Interviewer: The target is a PPM-type phosphatase domain-containing protein from Desulfuromonadia.

Target sequence: MISAYATHPGLVRQNNEDCILADDNLGIYLLADGIGGHNAGEVASALAVETVYSILRSNIEHTEADGYFELMVHAMHTAHWEISTKSQSSPSFMRMGTTLVVAVLRENKAYIVNAGDSRCYLFHGFHNLPTSLLGSERQKFVRLTNDHTVGDQLLASGISIGQIPKKQFHTLTQSVGCGDPPYPDFNIIELKQGDMLLICSDGLTDMLADAEIEAILASNADSLDALASDLIAAANANGGRDNISVVLVTSP

Starting minibinder: MEDEVILAIMKIFGEYMPDPEFAFRSFLEDFDDEEARDMLATFGDHPEVDPRLIEVLREEIARR

A model of the two together, with the target as the first chain:
């Protein structure tokens, strides 16, 4: 696997509470968007990434593929209780938590587990795809995760978007570390030559529509590092209201 | 905010939120004293509302 990542505090926030880990050798990619005042979000996101990576690194090579989701969910729940326990050590950590996206890329498949409103997308935009896959019926940019927010739940129940307070699209119904443990979503996809995954925090998707993100990924940038940098720059050019984090992964 | 939307939010809080009582206390910060009392009058006995949220509502009204 080949990856690039970038993270930036944005133009408004004083600190960066996002955390990324990428391991191209094991095919492990983690992104956490921390929640909490007084730097508690940094503590929560870092602890989630460290805990999940430690468990995956120790077990993934000895786990059959049909056991990956059980392992990944176990790792996320372990992180939940580690953060919950840590939150009791100081009043400034009270109710800290994080979103988490866990991606495992092995044997031409991506295994994705998420809790929260950080996202994973699939992009089919490389020029070496067979001509039959470039037809109008193939979607080039596909969201693989669903956001766990009150706003999205209200939409699903049939409430019109104009009636929903905008803040509800930032009110998480699942997270790691606070309250009850998450019941995360999962997805499995097959990776083909030229496929790219984008993992991102909401600092990207709050500033850029999916079409704008797709246009940047479709550009003829010199490298994955250049694409990651361009995504950050575009989000900041549109306001940079929150911490911005991206991970890009290709299957060679 | 329409009563229909408030009811839907309260149902989501009771059913999906990891910490329903804390989430609802935070939600109530956007409501003044009169609005909170109106909410209790409308939803206090509503069969679809989680009783934990009504208890929080009573506590918050009393604190104010």
């Amino acid at each position: 696997m080949i990856s690039a990542y970038a993270t930036h505090p944005g133009l408004v926030r004083q600190n960066n509470e996002d955390c990324i880990l990428a391991d191209d050798n094991l095919g492990i990619y983690l992104l956490a968007d921390g929640i909490g005042g007084h730097n508690a979000g940094e503590v929560a996101s870092a602890l989630a990434v460290e805990t999940v990576y430690s468990i995956l690194r120790s077990n993934i090579e000895h786990t059959e593929a049909d056991g990956y989701f059980e392992l990944m969910v176990h790792a996320m729940h372990t992180a939940h209780w580690e953060i919950s326990t840590k939150s009791q050590s100081s009043p400034s950590f009270m109710r800290m938590g994080t979103t988490l996206v866990v991606a495992v890329l092995r044997e031409n498949k991506a295994y994705i587990v998420n809790a929260g409103d950080s996202r994973c997308y699939l992009f089919h935009g490389f020029h070496n795809l067979p001509t039959s896959l470039l037809g109008s019926e193939r979607q080039k940019f596909v969201r693989l995760t669903n956001d766990h927010t009150v706003g999205d739940q209200l939409l699903a129940s049939g409430i019109s978007i104009g009636q929903i307070p905008k803040k509800q699209f930032h009110t998480l119904t699942q997270s790691v570390g606070c309250g009850d443990p998450p019941y995360p979503d999962f997805n499995i996809i097959e990776l083909k030559q030229g496929d790219m995954l984008l993992i991102c925090s909401d600092g990207l998707t709050d500033m850029l529509a999916d079409a704008e993100i797709e246009a940047i990924l479709a550009s003829n940038a010199d490298s994955l590092d250049a694409l990651a940098s361009d995504l950050i720059a575009a989000a900041n050019a549109n306001g940079g209201r929150d911490n911005i984090s991206v991970v890009l992964v290709t299957s060679p | 905010m329409e009563d229909e939307v408030i009811l839907a939010i309260m149902k989501i809080f009771g059913e999906y939120m990891p910490d329903p009582e804390f989430a609802f206390r935070s939600f109530l910060e956007d409501f003044d004293d009169e609005e909170a009392r109106d909410m209790l009058a409308t939803f206090g006995d509503h069969p679809e509302v989680d009783p934990r949220l009504i208890e929080v509502l009573r506590e918050e009204i009393a604190r104010r």

Designer: All structures and outcomes here are computed predictions, untested by experiment.

Interviewer: Does the binder mutation E2D make it less effective at binding the target?

Designer: No, it is predicted to be equally effective. Glutamate and aspartate carry the same charge, and either only grazes the target's Gln163 from this loop position. The starting sequence remains the working design.

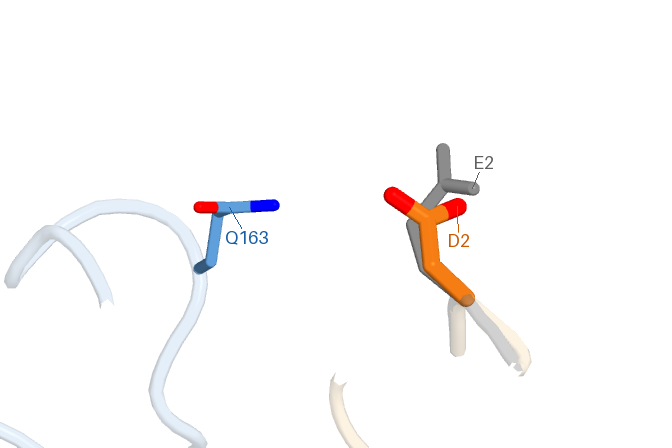
E2D beside target Gln163, with the old side chain gray, the new one orange and target residues blue. Only one of the repeated predictions is pictured each time, with dashes for its possible hydrogen bonds; a bond that most other predictions lack is treated as absent in the text.

Interviewer: Does a candidate with E4Q, P18E and D19P hold the target more tightly?

Designer: Seemingly not; the modelled grip stays similar, so none is kept. Binder residue 4 leaves target Ile159, residue 19 loses its salt bridge to target Arg95, and Glu18 rests against target Asp180 without proline's backbone hydrogen bond. A new hydrogen bond from binder Ser26 to the target's Lys167 may compensate.

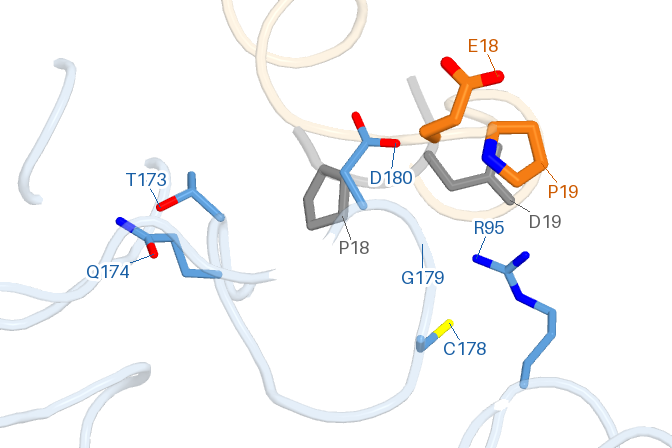
P18E and D19P near target Arg95, Thr173 and Asp180.

Interviewer: Is P18M favourable for binding?

Designer: No, the prediction is unfavourable. Binder Pro18 lies against target Thr173 and Gly179 and hydrogen-bonds to Asp180 through the backbone. Methionine reaches target Cys178 but loses Thr173 and that bond, perhaps because it fits this loop less snugly.

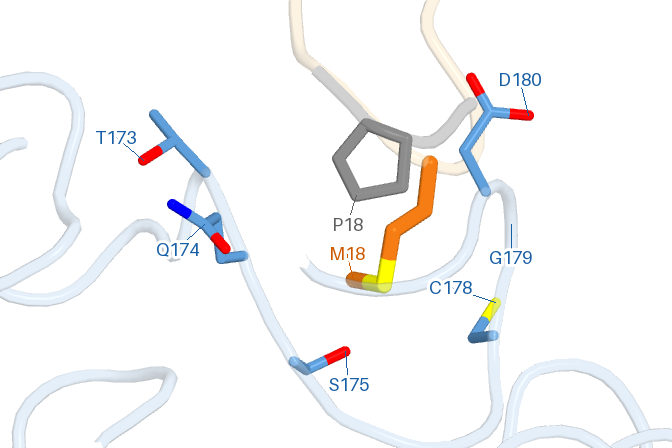
P18M near target Thr173, Cys178, Gly179 and Asp180.

Interviewer: Does Y16F weaken binding?

Designer: No, predicted binding is about the same. Removing the hydroxyl costs a hydrogen bond to target Gln153, while the ring still meets Gln153 and Thr173. That bond apparently adds little. Tyr16 stays in the working design.

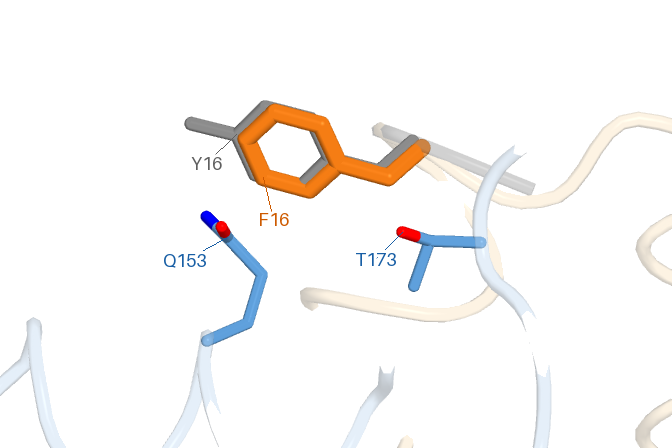
Y16F beside target Gln153 and Thr173.

Interviewer: Do M1D, Y16Q and D30L together tighten the hold?

Designer: Seemingly not; the modelled grip loosens. Binder residue 1 lets go of target Pro165, Gln16 hydrogen-bonds to target Ser157 instead of Gln153, and Leu30 touches target Lys167 but cannot form aspartate's salt bridge. The binder also shifts, taking its Ile12 off target Val150 and Gln153. No single mutation can be blamed.

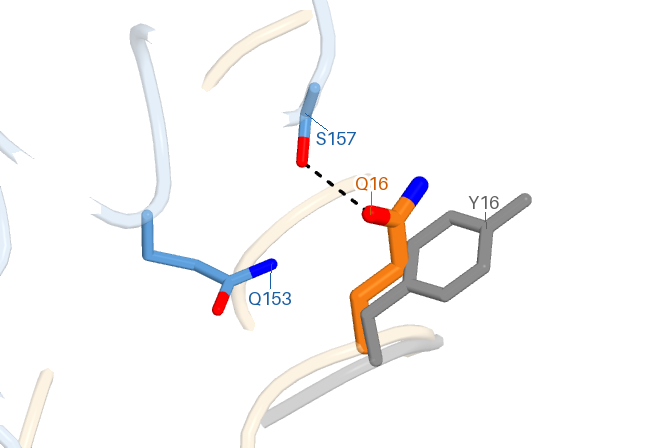
Y16Q near target Gln153 and Ser157, with the old binder laid onto the new pose.

Interviewer: Is the combination of E4A, I9Y and P18I favourable?

Designer: No, it is predicted to be strongly unfavourable. The original residues meet target Ile159, Leu154 and the loop around Thr173, respectively. The candidate cannot be placed reliably, so there are no new contacts to interpret. Crowding by tyrosine is one possibility.

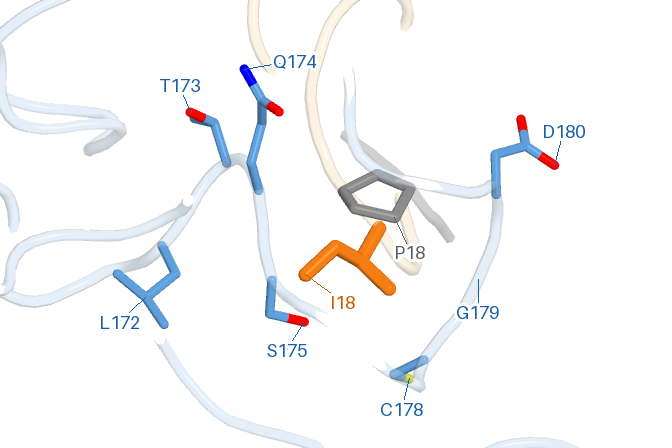
P18I near target Thr173, Gly179 and Asp180.

Interviewer: Does F22V make the binder less effective?

Designer: Yes, less effective in the prediction. Like phenylalanine, valine touches target Arg95, but binder Pro18 loses its backbone bond to target Asp180. Valine suits helices poorly and might disturb the binder's second helix, though the contacts don't establish that.

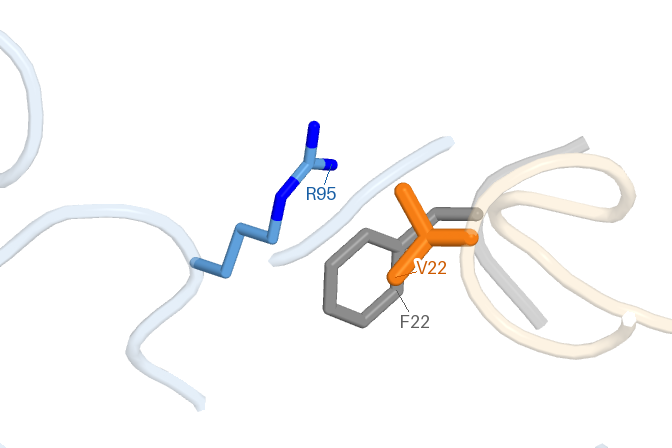
F22V beside target Arg95.

Interviewer: Does a candidate carrying I12L, M17S and P18K grip more tightly?

Designer: Seemingly not; its predicted grip is far looser, with no dependable placement. The original residues cover target Val150, Leu154, Leu172 and Thr173, among others. A charged lysine may sit badly there, but the mutations' effects can't be separated.

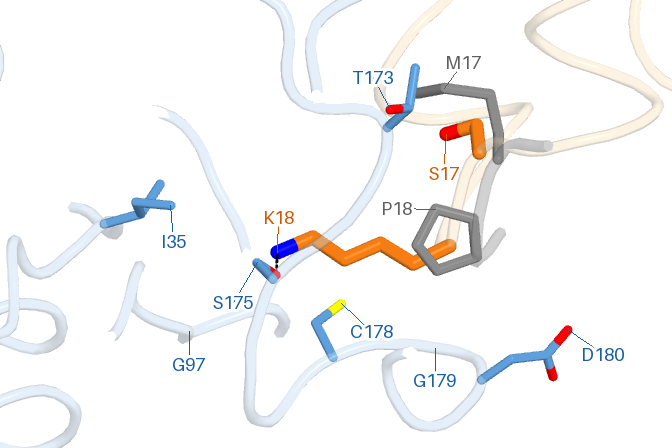
P18K and M17S near target Thr173, Gly179 and Asp180.

Interviewer: Is F13R a favourable change?

Designer: No, the computed effect is strongly unfavourable. Binder Phe13, in the first helix, rests against target Val150, and with arginine no trustworthy complex emerges. Burying a charge against that hydrophobic side chain is probably costly.

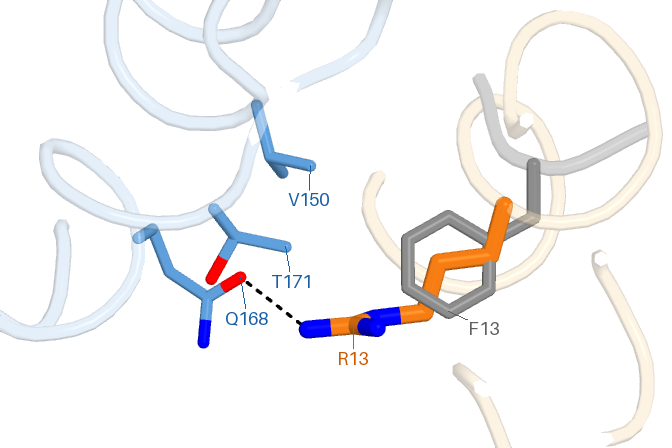
F13R near target Val150, Gln168 and Thr171.

Interviewer: Does M17F reduce binding?

Designer: Yes, predicted binding is weaker. In the loop after the first helix, phenylalanine keeps methionine's contacts with target Val150, Leu172 and Thr173 and adds Thr171. However, binder Pro18 loses target Thr173 and its bond to Asp180. The rigid ring may wedge the loop out of place.

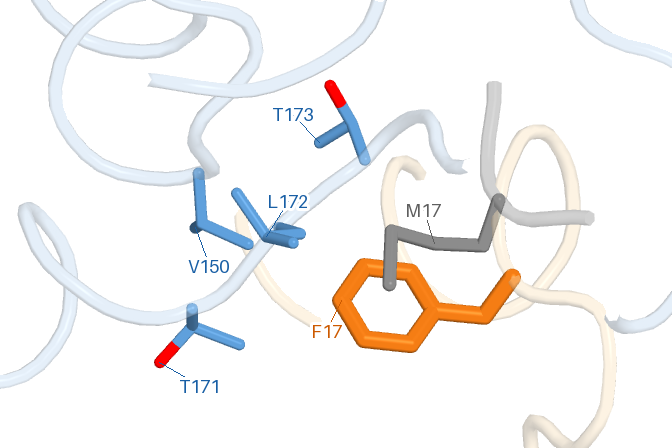
M17F among target Val150, Thr171, Leu172 and Thr173.

Interviewer: Does the M17T candidate hold on more tightly?

Designer: Seemingly yes, in the model, and it becomes the working design. Threonine only brushes the residues methionine pressed against. Binder Ile9 now reaches target Pro165, Phe13 reaches Gln168, and Pro18 reaches Gln174. A smaller residue may let its neighbours settle in. Pro18's bond to target Asp180 disappears here too, so it seems dispensable.

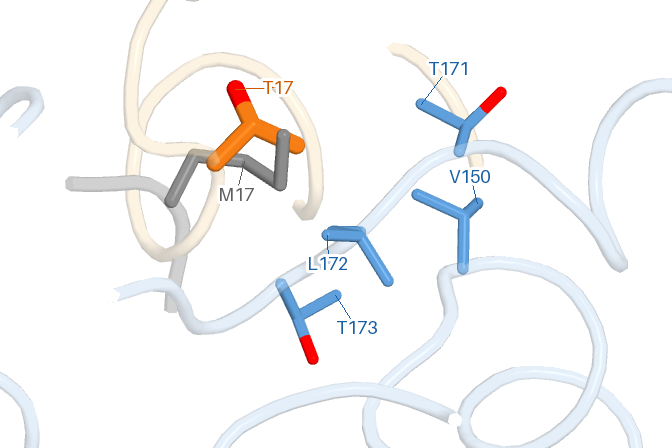
M17T among target Val150, Thr171, Leu172 and Thr173.

Interviewer: Is I12L favourable on its own?

Designer: It is predicted to be neutral and isn't kept. Leucine, similarly sized and hydrophobic, covers the same target residues: Val150, Gln153 and Leu154. Binder Phe13 gains a contact with target Thr171, to no evident benefit.

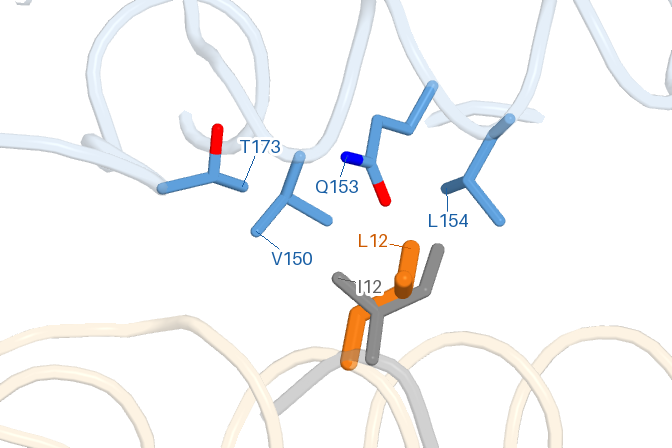
I12L against target Val150, Gln153 and Leu154.

Interviewer: Does Y16S leave the binder less effective?

Designer: No, it is predicted to be more effective, and the mutation joins the working design. Serine keeps tyrosine's contact with target Thr173 and gives up Gln153. Lost contact doesn't explain a gain, but a small residue may fit more easily at the end of this helix.

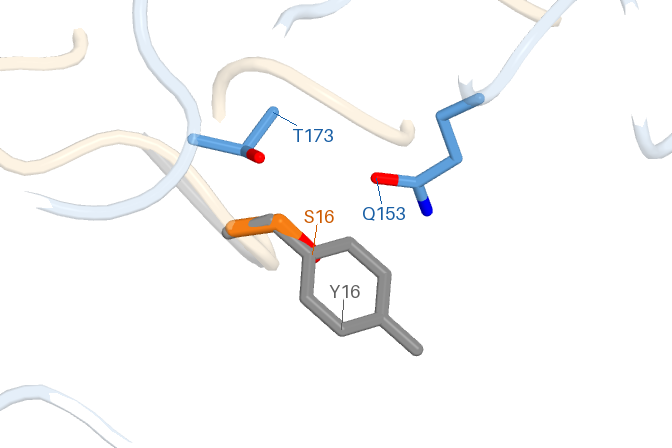
Y16S beside target Gln153 and Thr173.

Interviewer: Does S26D strengthen the grip?

Designer: Seemingly not; the computed grip stays similar, so Ser26 remains. Aspartate keeps the backbone hydrogen bond to target Lys167 and adds a salt bridge, but binder Glu29 loses its own bridge to that lysine. One acid seems simply to replace another. Binder Pro18 also loses target Gln174.

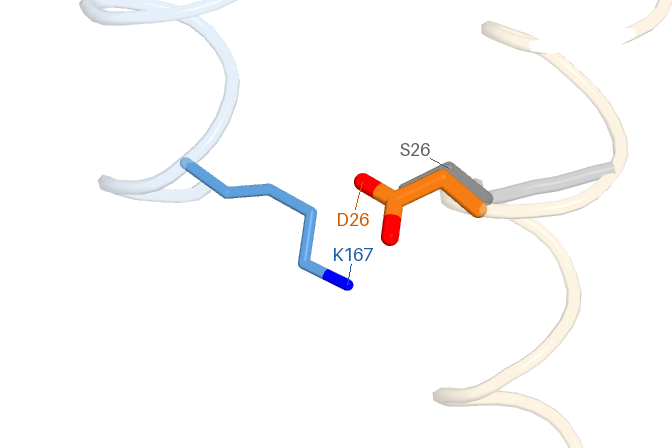
S26D beside target Lys167.

Interviewer: Is T17A favourable?

Designer: Neutral, by prediction, so the working design keeps threonine. Alanine still skims target Leu172 and Thr173 and loses a faint contact with Val150. Threonine's hydroxyl appears unnecessary.

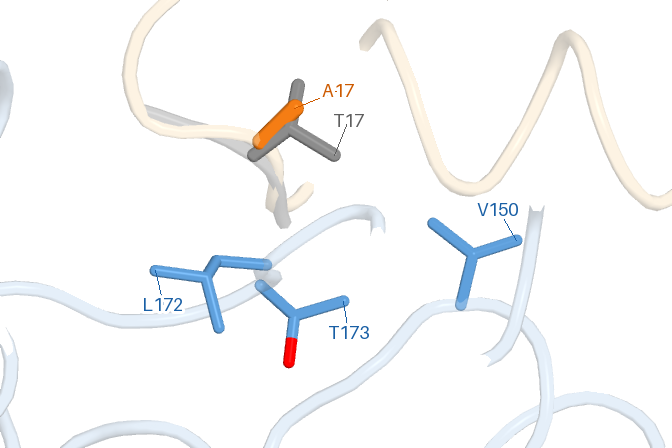
T17A near target Val150, Leu172 and Thr173.

Interviewer: Do F13M, T17A and F22E together weaken binding?

Designer: No, predicted binding improves, and all three are kept. Met13 touches target Val150 and Gln168 more lightly than phenylalanine and also brushes Thr171. Ala17 skims target Leu172 and Thr173, while residue 22 has no lasting target contact before or after. Binder Ile9 gains target Val150, and Pro18 gains Leu172, perhaps because smaller neighbours leave room. T17A alone is neutral, so F13M, F22E or the combination presumably accounts for the gain.

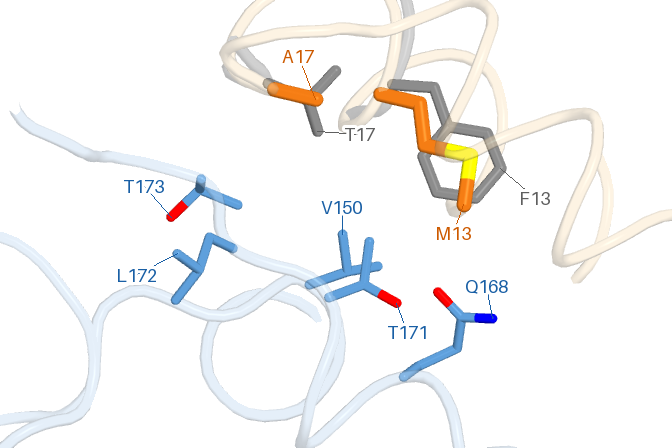
F13M and T17A near target Val150, Gln168, Thr171, Leu172 and Thr173.

Interviewer: Which design is best overall?

Designer: That candidate, which differs from the start by F13M, Y16S, M17A and F22E and is predicted to bind far better.

Its sequence is: MEDEVILAIMKIMGESAPDPEEAFRSFLEDFDDEEARDMLATFGDHPEVDPRLIEVLREEIARR

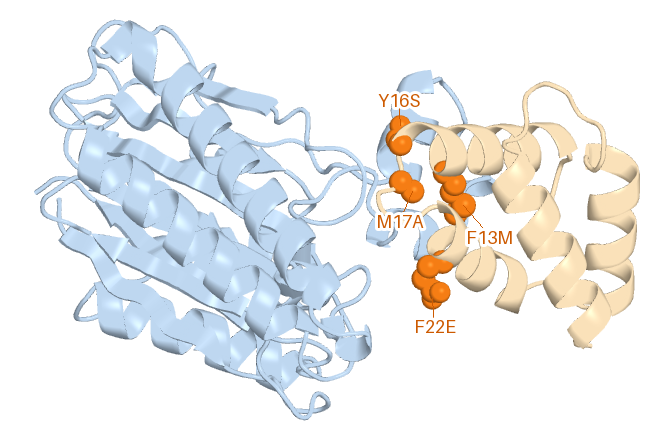
The final complex, with the target pale blue, the binder pale orange and side chains that differ from the start as orange spheres.

Interviewer: What does this target want from a binder?

Designer: The predictions favour aliphatic side chains at binder positions 9 and 12, covering target Val150 and Leu154, with binder Met1 and Val5 meeting target Pro165 and Gln163. Position 13 suits a nonpolar residue, and positions 16 and 17 do best small. Binder Pro18 nestles against the target loop from Leu172 to Cys178.

Around that core, binder Asp19 pairs with target Arg95, though this bridge may be expendable. Target Lys167 takes salt bridges from binder Glu29 and Asp30 and a backbone hydrogen bond from Ser26, and another acid there brings no predicted gain.

The predictions argue against arginine at binder position 13, phenylalanine at 17, methionine at 18 and valine at 22. Overall, they favour a close fit of the first helix and its following loop over extra bulk.